# A minibinder against an Entamoeba N-acetyltransferase

The surface this binder covers spans a helix, several strands and the neighbouring loops of a putative Entamoeba N-acetyltransferase called separation anxiety. It mixes aromatic and other nonpolar side chains with polar and charged ones.

Target sequence: MLNIGIHFIDEVRRVNCNVLPVMYSDIFYNKIKKEDSIVIKRGIIGMKEKDKYILMTLAVYTKFQGKGYGSKLVECFIQKVKEKGIRKIEVQVQIDNKNAIEFYTKFGFRKIKIIPRAYPRLPHPNGYLYELIINTK

Starting binder, 68 residues: SLDMGPALDLLEGQPGPFVAFFQRMFRRFAPLADKNPELRKKYEEAVKNAKTGQEVMDFMILAIDKYE

The predicted pose of the binder on its target:
């Protein structure tokens, strides 16, 4: 059972508000609804950019963290992107976020670029751009 | 061409995903402002007057929706 659709955006917003340190605006969520977006309940938001999808948000309620739900969300997102005929997914990760790097690497995401000063006011301001190439044979 | 430098103070202390999204919106917004002096001026005023990075991000999103 895949809980995918733009109509889940309010539920994903509730997870994001609970878990993420940033409270995104109504304007952000309205933008997601206007774009070619993939929204997965509990919760992923991905947004299409040309011939790729950007993994914008990934959030799991605290009580479900560490139990494989994040992995299932990413697997579901990859499959949905594949169904849409898109072969690339990108995610930007802070250089110091070793847990996120390890997490995405296990799905086959690979670093393709260092983004200088991606986080300009942080002590380690560079970011990594990770990319997954989906084999659609 | 438009520079993100003046907005850096508004990004201070913000988590990585917020900053990443701001940068993606800025990359889409900046060419619009480069071609439209009135829009550029309004952006500069928005950055000067903003209390939060979210306010500037919202301005850019609305401008992208209108002019892109």
């Amino acid at each position: 059972m895949l809980n995918i659709g733009i109509h889940f955006i309010d539920e994903v917003r509730r997870v994001n508000c609970n878990v993420l340190p940033v409270m995104y605006s109504d304007i952000f969520y309205n933008k997601i609804k206007k774009e070619d977006s993939i929204v997965i309940k509990r919760g992923i938001i991905g947004m299409k950019e040309k011939d790729k999808y950007i993994l914008m948000t990934l959030a799991v309620y605290t009580k479900f963290q560490g139990k494989g739900y994040g992995s299932k969300l990413v697997e579901c997102f990859i499959q949905k992107v594949k169904e849409k005929g898109i072969r690339k997914i990108e995610v930007q990760v802070q250089i110091d976020n070793k847990n996120a790097i390890e997490f995405y690497t296990k799905f086959g995401f690979r670093k393709i670029k260092i983004i200088p000063r991606a986080y300009p006011r942080l002590p380690h301001p560079n970011g990594y751009l990770y990319e997954l190439i989906i084999n659609t044979k | 061409s438009l520079d993100m430098g003046p907005a850096l103070d508004l990004l201070e202390g913000q988590p990585g995903p917020f900053v990443a999204f701001f940068q993606r919106m800025f990359r889409r917004f900046a060419p619009l402002a480069d071609k439209n002096p009135e829009l550029r001026k309004k952006y500069e005023e928005a950055v000067k007057n903003a209390k939060t990075g979210q306010e500037v991000m919202d301005f850019m999103i609305l401008a992208i929706d209108k002019y892109e």

The binder's helix 2 lies against the target's strands and reaches target Y24 and F28. Binder helix 4 follows the target helix carrying I27, K31 and K34, while binder helix 1 meets the target loop around P120 and R121.

Each step mutates the working design, meaning the best design so far, and is compared with it. All structures and outcomes here are computed predictions, and none has been checked in the laboratory.

## Helix 4 and the flanking contacts

Step 1 combines G16→Y with D65→W, and computed binding goes down sharply. Binder G16 only grazes target Q94 and Y119, whereas binder D65 forms salt bridges with target K31 and K34. Tryptophan cannot supply that charge pairing, and tyrosine adds bulk where there was no side chain. The variant cannot be placed reliably on the target, and either mutation could be responsible.

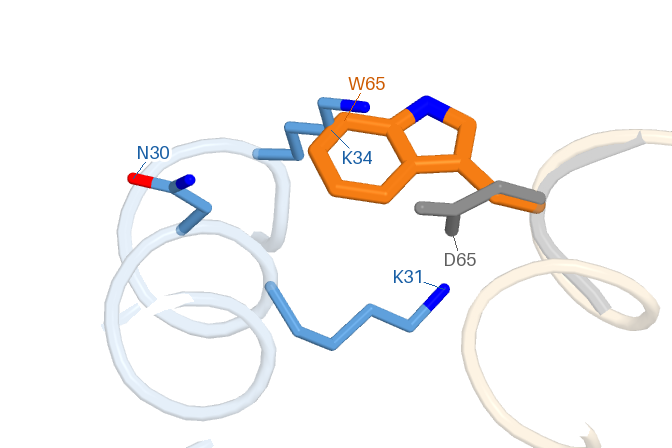
D65→W, overlaid on the earlier pose, with the old side chain in gray, the new one in orange and target N30, K31 and K34 in blue. Throughout, dashed lines are the polar contacts of just the one model drawn; the description keeps to bonds found in a majority of the models.

Step 2, L8→I with D65→P, ranks worse. Binder L8 originally rests against target P120, but the variant's binding position is uncertain. Proline removes the charge at 65 and lacks the backbone NH used in helical hydrogen bonding, though the reshaped side chain at 8 may also contribute.

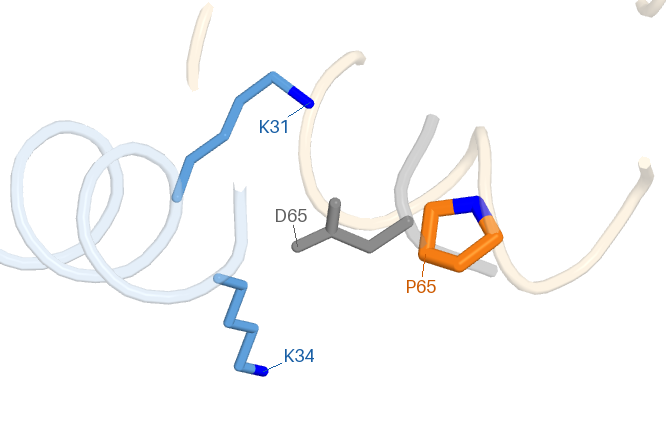
Binder D65→P beside target K31 and K34.

With D9→P and I61→A, step 3 is predicted to bind far worse. In the working design, D9 makes a salt bridge with target R121, and I61 lies against target I27 and K31. No dependable arrangement emerges afterward. Lost charge, a disturbed helix 1 and reduced nonpolar contact are all plausible causes.

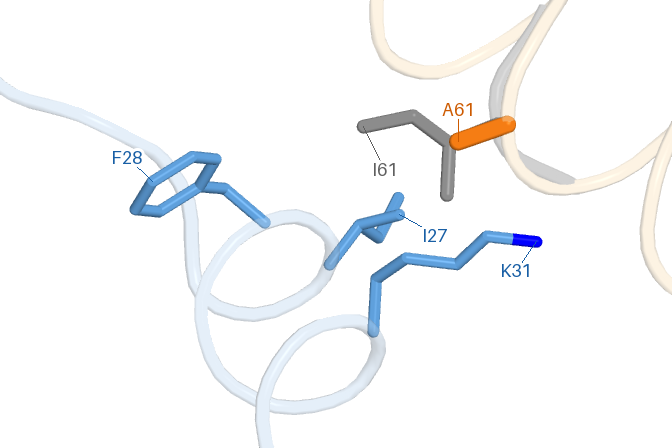
Binder I61→A with target I27, F28 and K31.

## Helix 2 and the nearby charges

Step 4 makes F21→R alone, and the predicted effect is strongly negative. Binder F21, on helix 2, nestles against target F28 and M56. The arginine variant has no trustworthy placement, probably because burying a charge among these nonpolar side chains is costly.

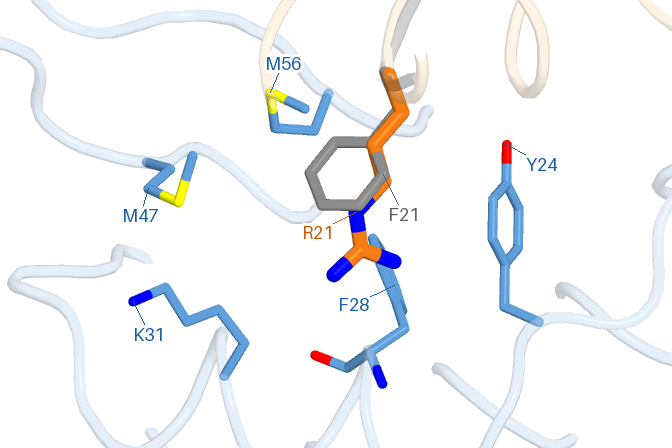
Binder F21→R, overlaid on the earlier pose, among target Y24, F28, K31, M47 and M56.

A20→L, in step 5, leaves computed binding about the same. Binder alanine touches target Q92, and leucine also reaches target I54. Added contact does not guarantee an advantage, and the working design keeps alanine.

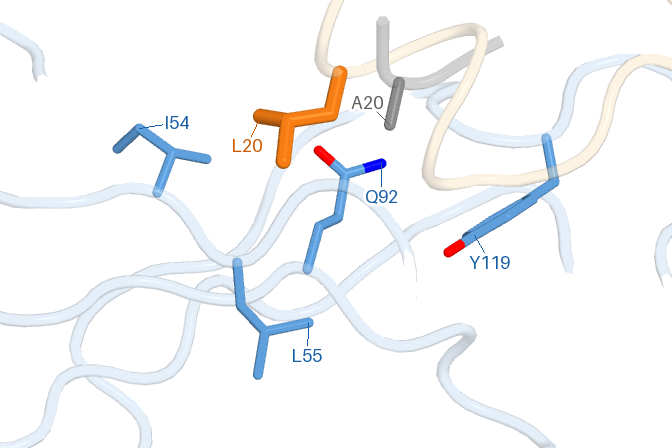
Binder A20→L near target I54, L55, Q92 and Y119.

Step 6 pairs R24→L with I61→Y and ranks far worse. Binder R24 forms salt bridges with target E49 and E90 and leans on target I54. Leucine offers those acids no polar partner, while tyrosine may crowd the target helix at I27 and K31. Without a reliable model of the complex, both explanations remain tentative.

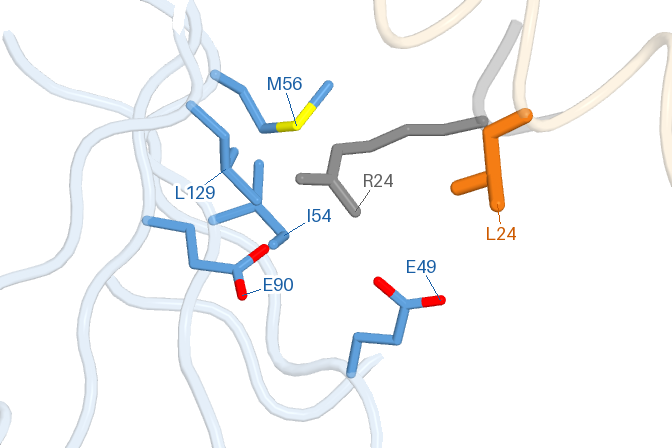
Binder R24→L with target E49, I54, M56, E90 and L129.

In step 7, D65→K is expected to reduce affinity greatly. A positive side chain replaces the acid that pairs with target K31 and K34, and the binder no longer docks convincingly. This single mutation suggests that negative charge matters here, which also fits the tryptophan and proline variants.

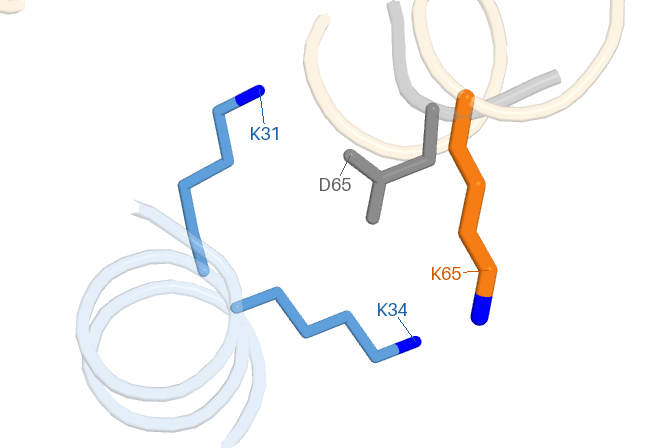
Binder D65→K next to target K31 and K34.

Step 8 brings F21→I and R24→N, and computed binding goes up. Binder I21 retains contact with target F28 and M56 and adds target Y24. Binder N24 exchanges arginine's contacts for a hydrogen bond to target E49. Nearby, binder M25 reaches target M47, and binder R27 takes up a salt bridge with E49, although close to the positive target K52. The helix may settle more comfortably, but neither mutation can be credited alone. Both enter the working design.

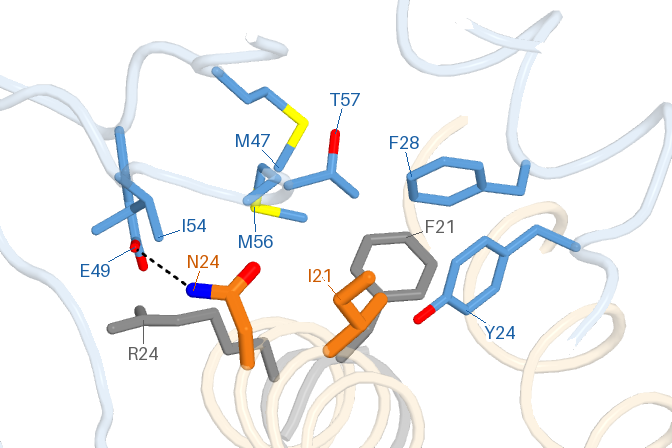
Binder F21→I and R24→N among target Y24, F28, M47, E49, I54, M56 and T57.

Step 9, N24→H, is predicted to bind better. Histidine keeps the hydrogen bond to target E49 and fits its ring against target M47, E49, I54 and M56. A ring with polar nitrogens seems well suited to this partly nonpolar, partly acidic site. Binder L8, V19 and Q23 lose contacts with the target's 118–120 loop, yet H24 is carried forward.

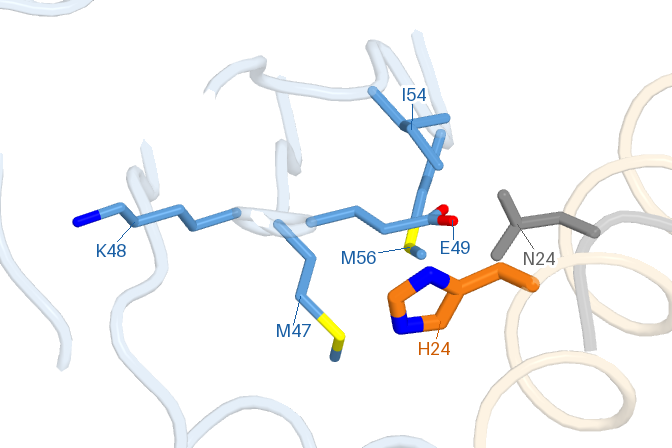
Binder N24→H with target M47, K48, E49, I54 and M56.

## Along the target helix

For step 10, D58→N with D65→A, the predicted effect is strongly negative. Binder D58 hydrogen-bonds to target S25 and touches I27, while binder D65 pairs with the target lysines. With both acids neutralized, the complex cannot be modelled with confidence. This agrees with earlier changes at 65 but leaves the cost of N58 unknown.

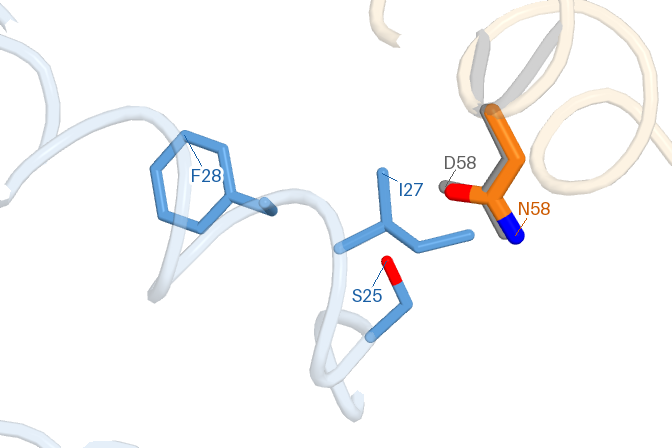
Binder D58→N, overlaid on the earlier pose, beside target S25, I27 and F28.

Step 11 introduces I64→W and ranks far worse. Binder I64, on helix 4, only brushes target K31, whereas tryptophan presses against target K31 and M47. The binder shifts: its H24 and M25 lose M47, and its R27 loses the salt bridge to target E49. The large ring appears to gain its contacts at the expense of helix 2.

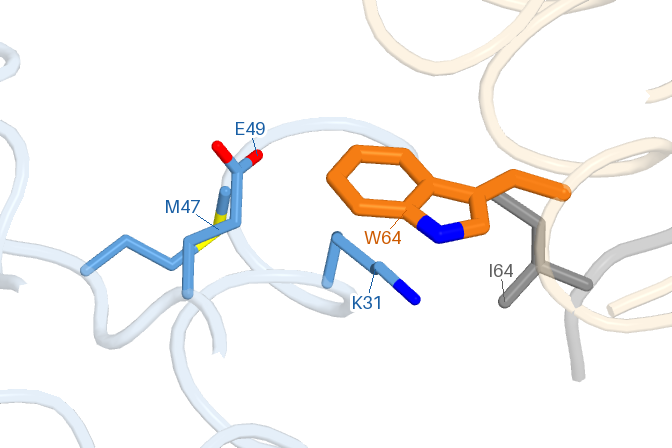
Binder I64→W with target K31, M47 and E49.

## Around the target's Y24 loop

P17→S, in step 12, is expected to enhance affinity. Binder P17, early in helix 2, makes only glancing contact with target Y24 and M56. Serine forms a hydrogen bond to that tyrosine, a plausible source of the gain, although removing proline's backbone constraint could also help. S17 joins the working design.

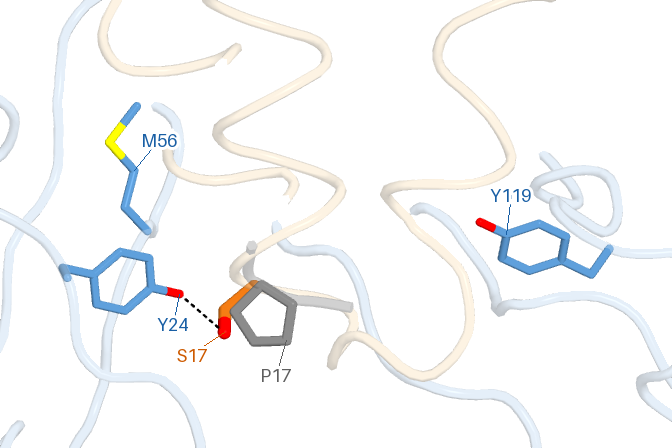
Binder P17→S near target Y24, M56 and Y119.

Step 13 combines G13→Y and F18→L, and computed binding goes down. Binder G13, in a loop, has no stable target contact, and tyrosine merely skims target V22. Binder L18 preserves phenylalanine's contacts with target V22 and Y24, including the backbone hydrogen bond. Elsewhere, binder D9 gains a salt bridge with target R117, but binder A20 and Q54 lose target Q92 and S25, respectively. Those losses may matter, though they cannot be assigned to either mutation.

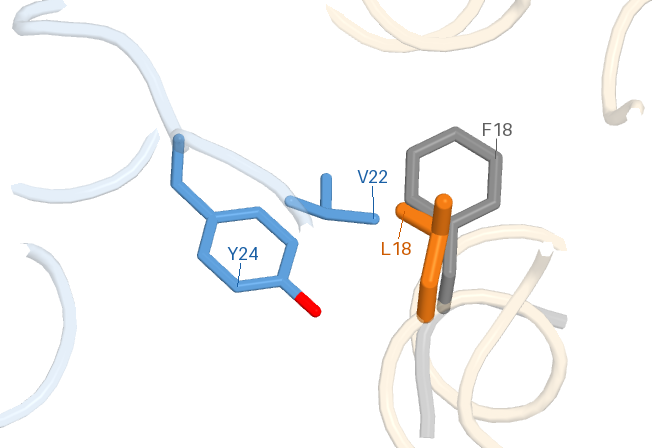
Binder F18→L beside target V22 and Y24.

With Q54→M, step 14 ranks about level with the working design. Binder Q54, on helix 4, hydrogen-bonds to target S25. Methionine lies against target Y24 and S25 without that bond, and binder S17 loses its own bond to Y24. Nonpolar gains may offset polar losses, and Q54 stays.

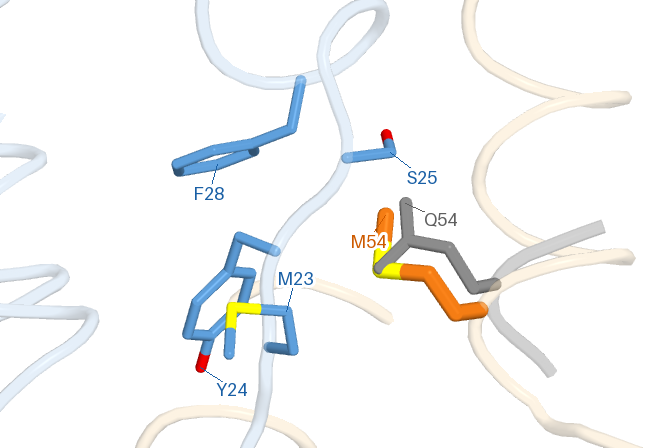
Binder Q54→M with target M23, Y24, S25 and F28.

## The surface around target M47

Step 15, A20→I with H24→Y, is predicted to bind far worse. Binder position 20 still touches target Q92. The new tyrosine keeps contact with target M47, E49 and M56, but loses I54 and hydrogen-bonds to the target's K48 backbone instead of E49. It may be too long for histidine's site, although isoleucine's share is not isolated.

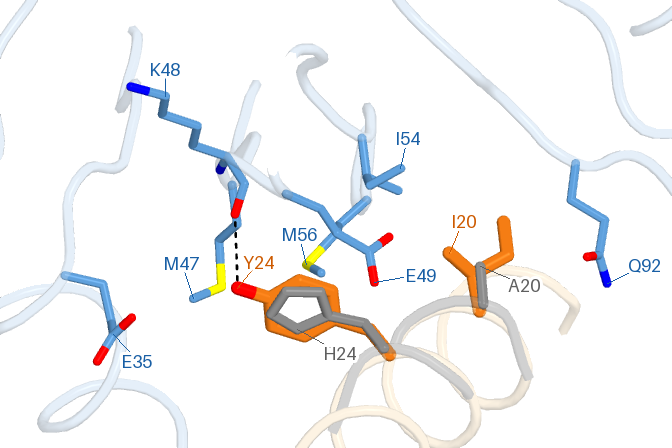
Binder A20→I and H24→Y among target E35, M47, K48, E49, I54, M56 and Q92.

Step 16 makes D9→S and M25→F, with a positive predicted effect. Binder D9 by now rests on target Y119, while serine scarcely reaches target A118. On helix 2, M25 contacts only target M47, whereas phenylalanine spans target F28, K31 and M47. Binder Q54 also gains contact with target Y24. Broader nonpolar coverage is a reasonable explanation, but the mutations are not tested separately. Both are kept.

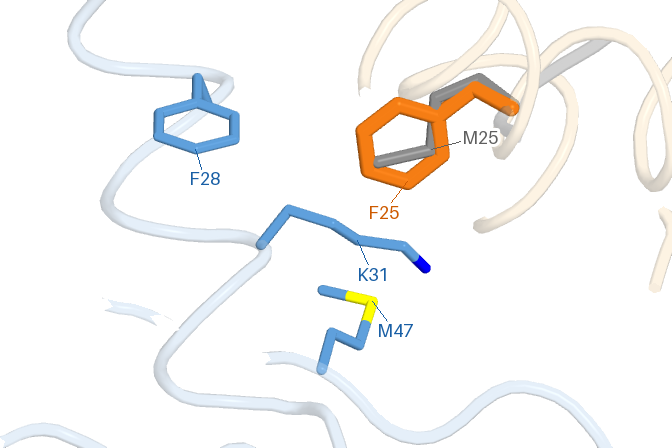
Binder M25→F with target F28, K31 and M47.

In step 17, I21→Y and D58→V send computed binding steeply down. Tyrosine retains isoleucine's partners, adds target M47 and hydrogen-bonds to target T57. Valine still touches target I27 but gives up aspartate's hydrogen bond to target S25, and binder V19 and A20 lose target Q92. Crowding at 21 or the missing polar contact at 58 could outweigh the gains, but the contacts do not settle it.

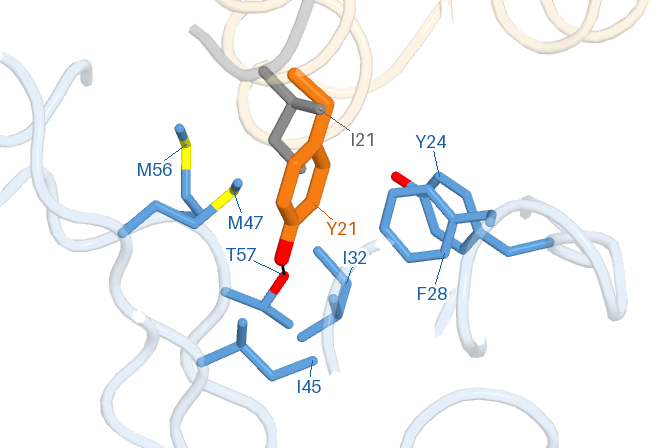
Binder I21→Y among target Y24, F28, I32, I45, M47, M56 and T57.

## The whole interface

The best design comes from step 16 and carries D9→S, P17→S, F21→I, R24→H and M25→F. It ranks far better than the start, and its interface is predicted with confidence.

Final binder: SLDMGPALSLLEGQPGSFVAIFQHFFRRFAPLADKNPELRKKYEEAVKNAKTGQEVMDFMILAIDKYE

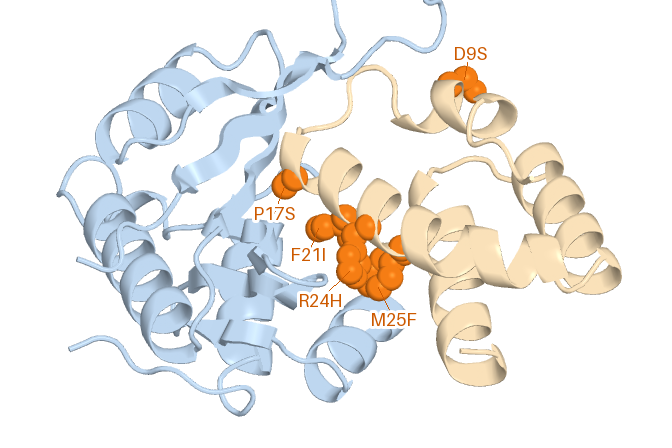
The final complex, with the target pale blue, the binder pale orange and side chains that differ from the start as orange spheres.

On binder helix 2, the predictions favor serine at 17 to hydrogen-bond with target Y24, and histidine at 24 to bond with target E49 while covering the nonpolar residues beside it. They also favor isoleucine at 21 and phenylalanine at 25 over the patch formed by target Y24, F28, M47 and M56, although each arrives with a partner mutation.

On binder helix 4, the clearest preference is for aspartate at 65, facing target K31 and K34. Paired mutations give weaker support for keeping D58 beside target S25 and I61 against target I27. Larger or more nonpolar replacements, leucine at 20 and methionine at 54, bring no predicted gain. The predictions argue against positive charge at binder 21 or 65, tryptophan at 64 and, less certainly, tyrosine at 21 or 24 and new prolines within the helices.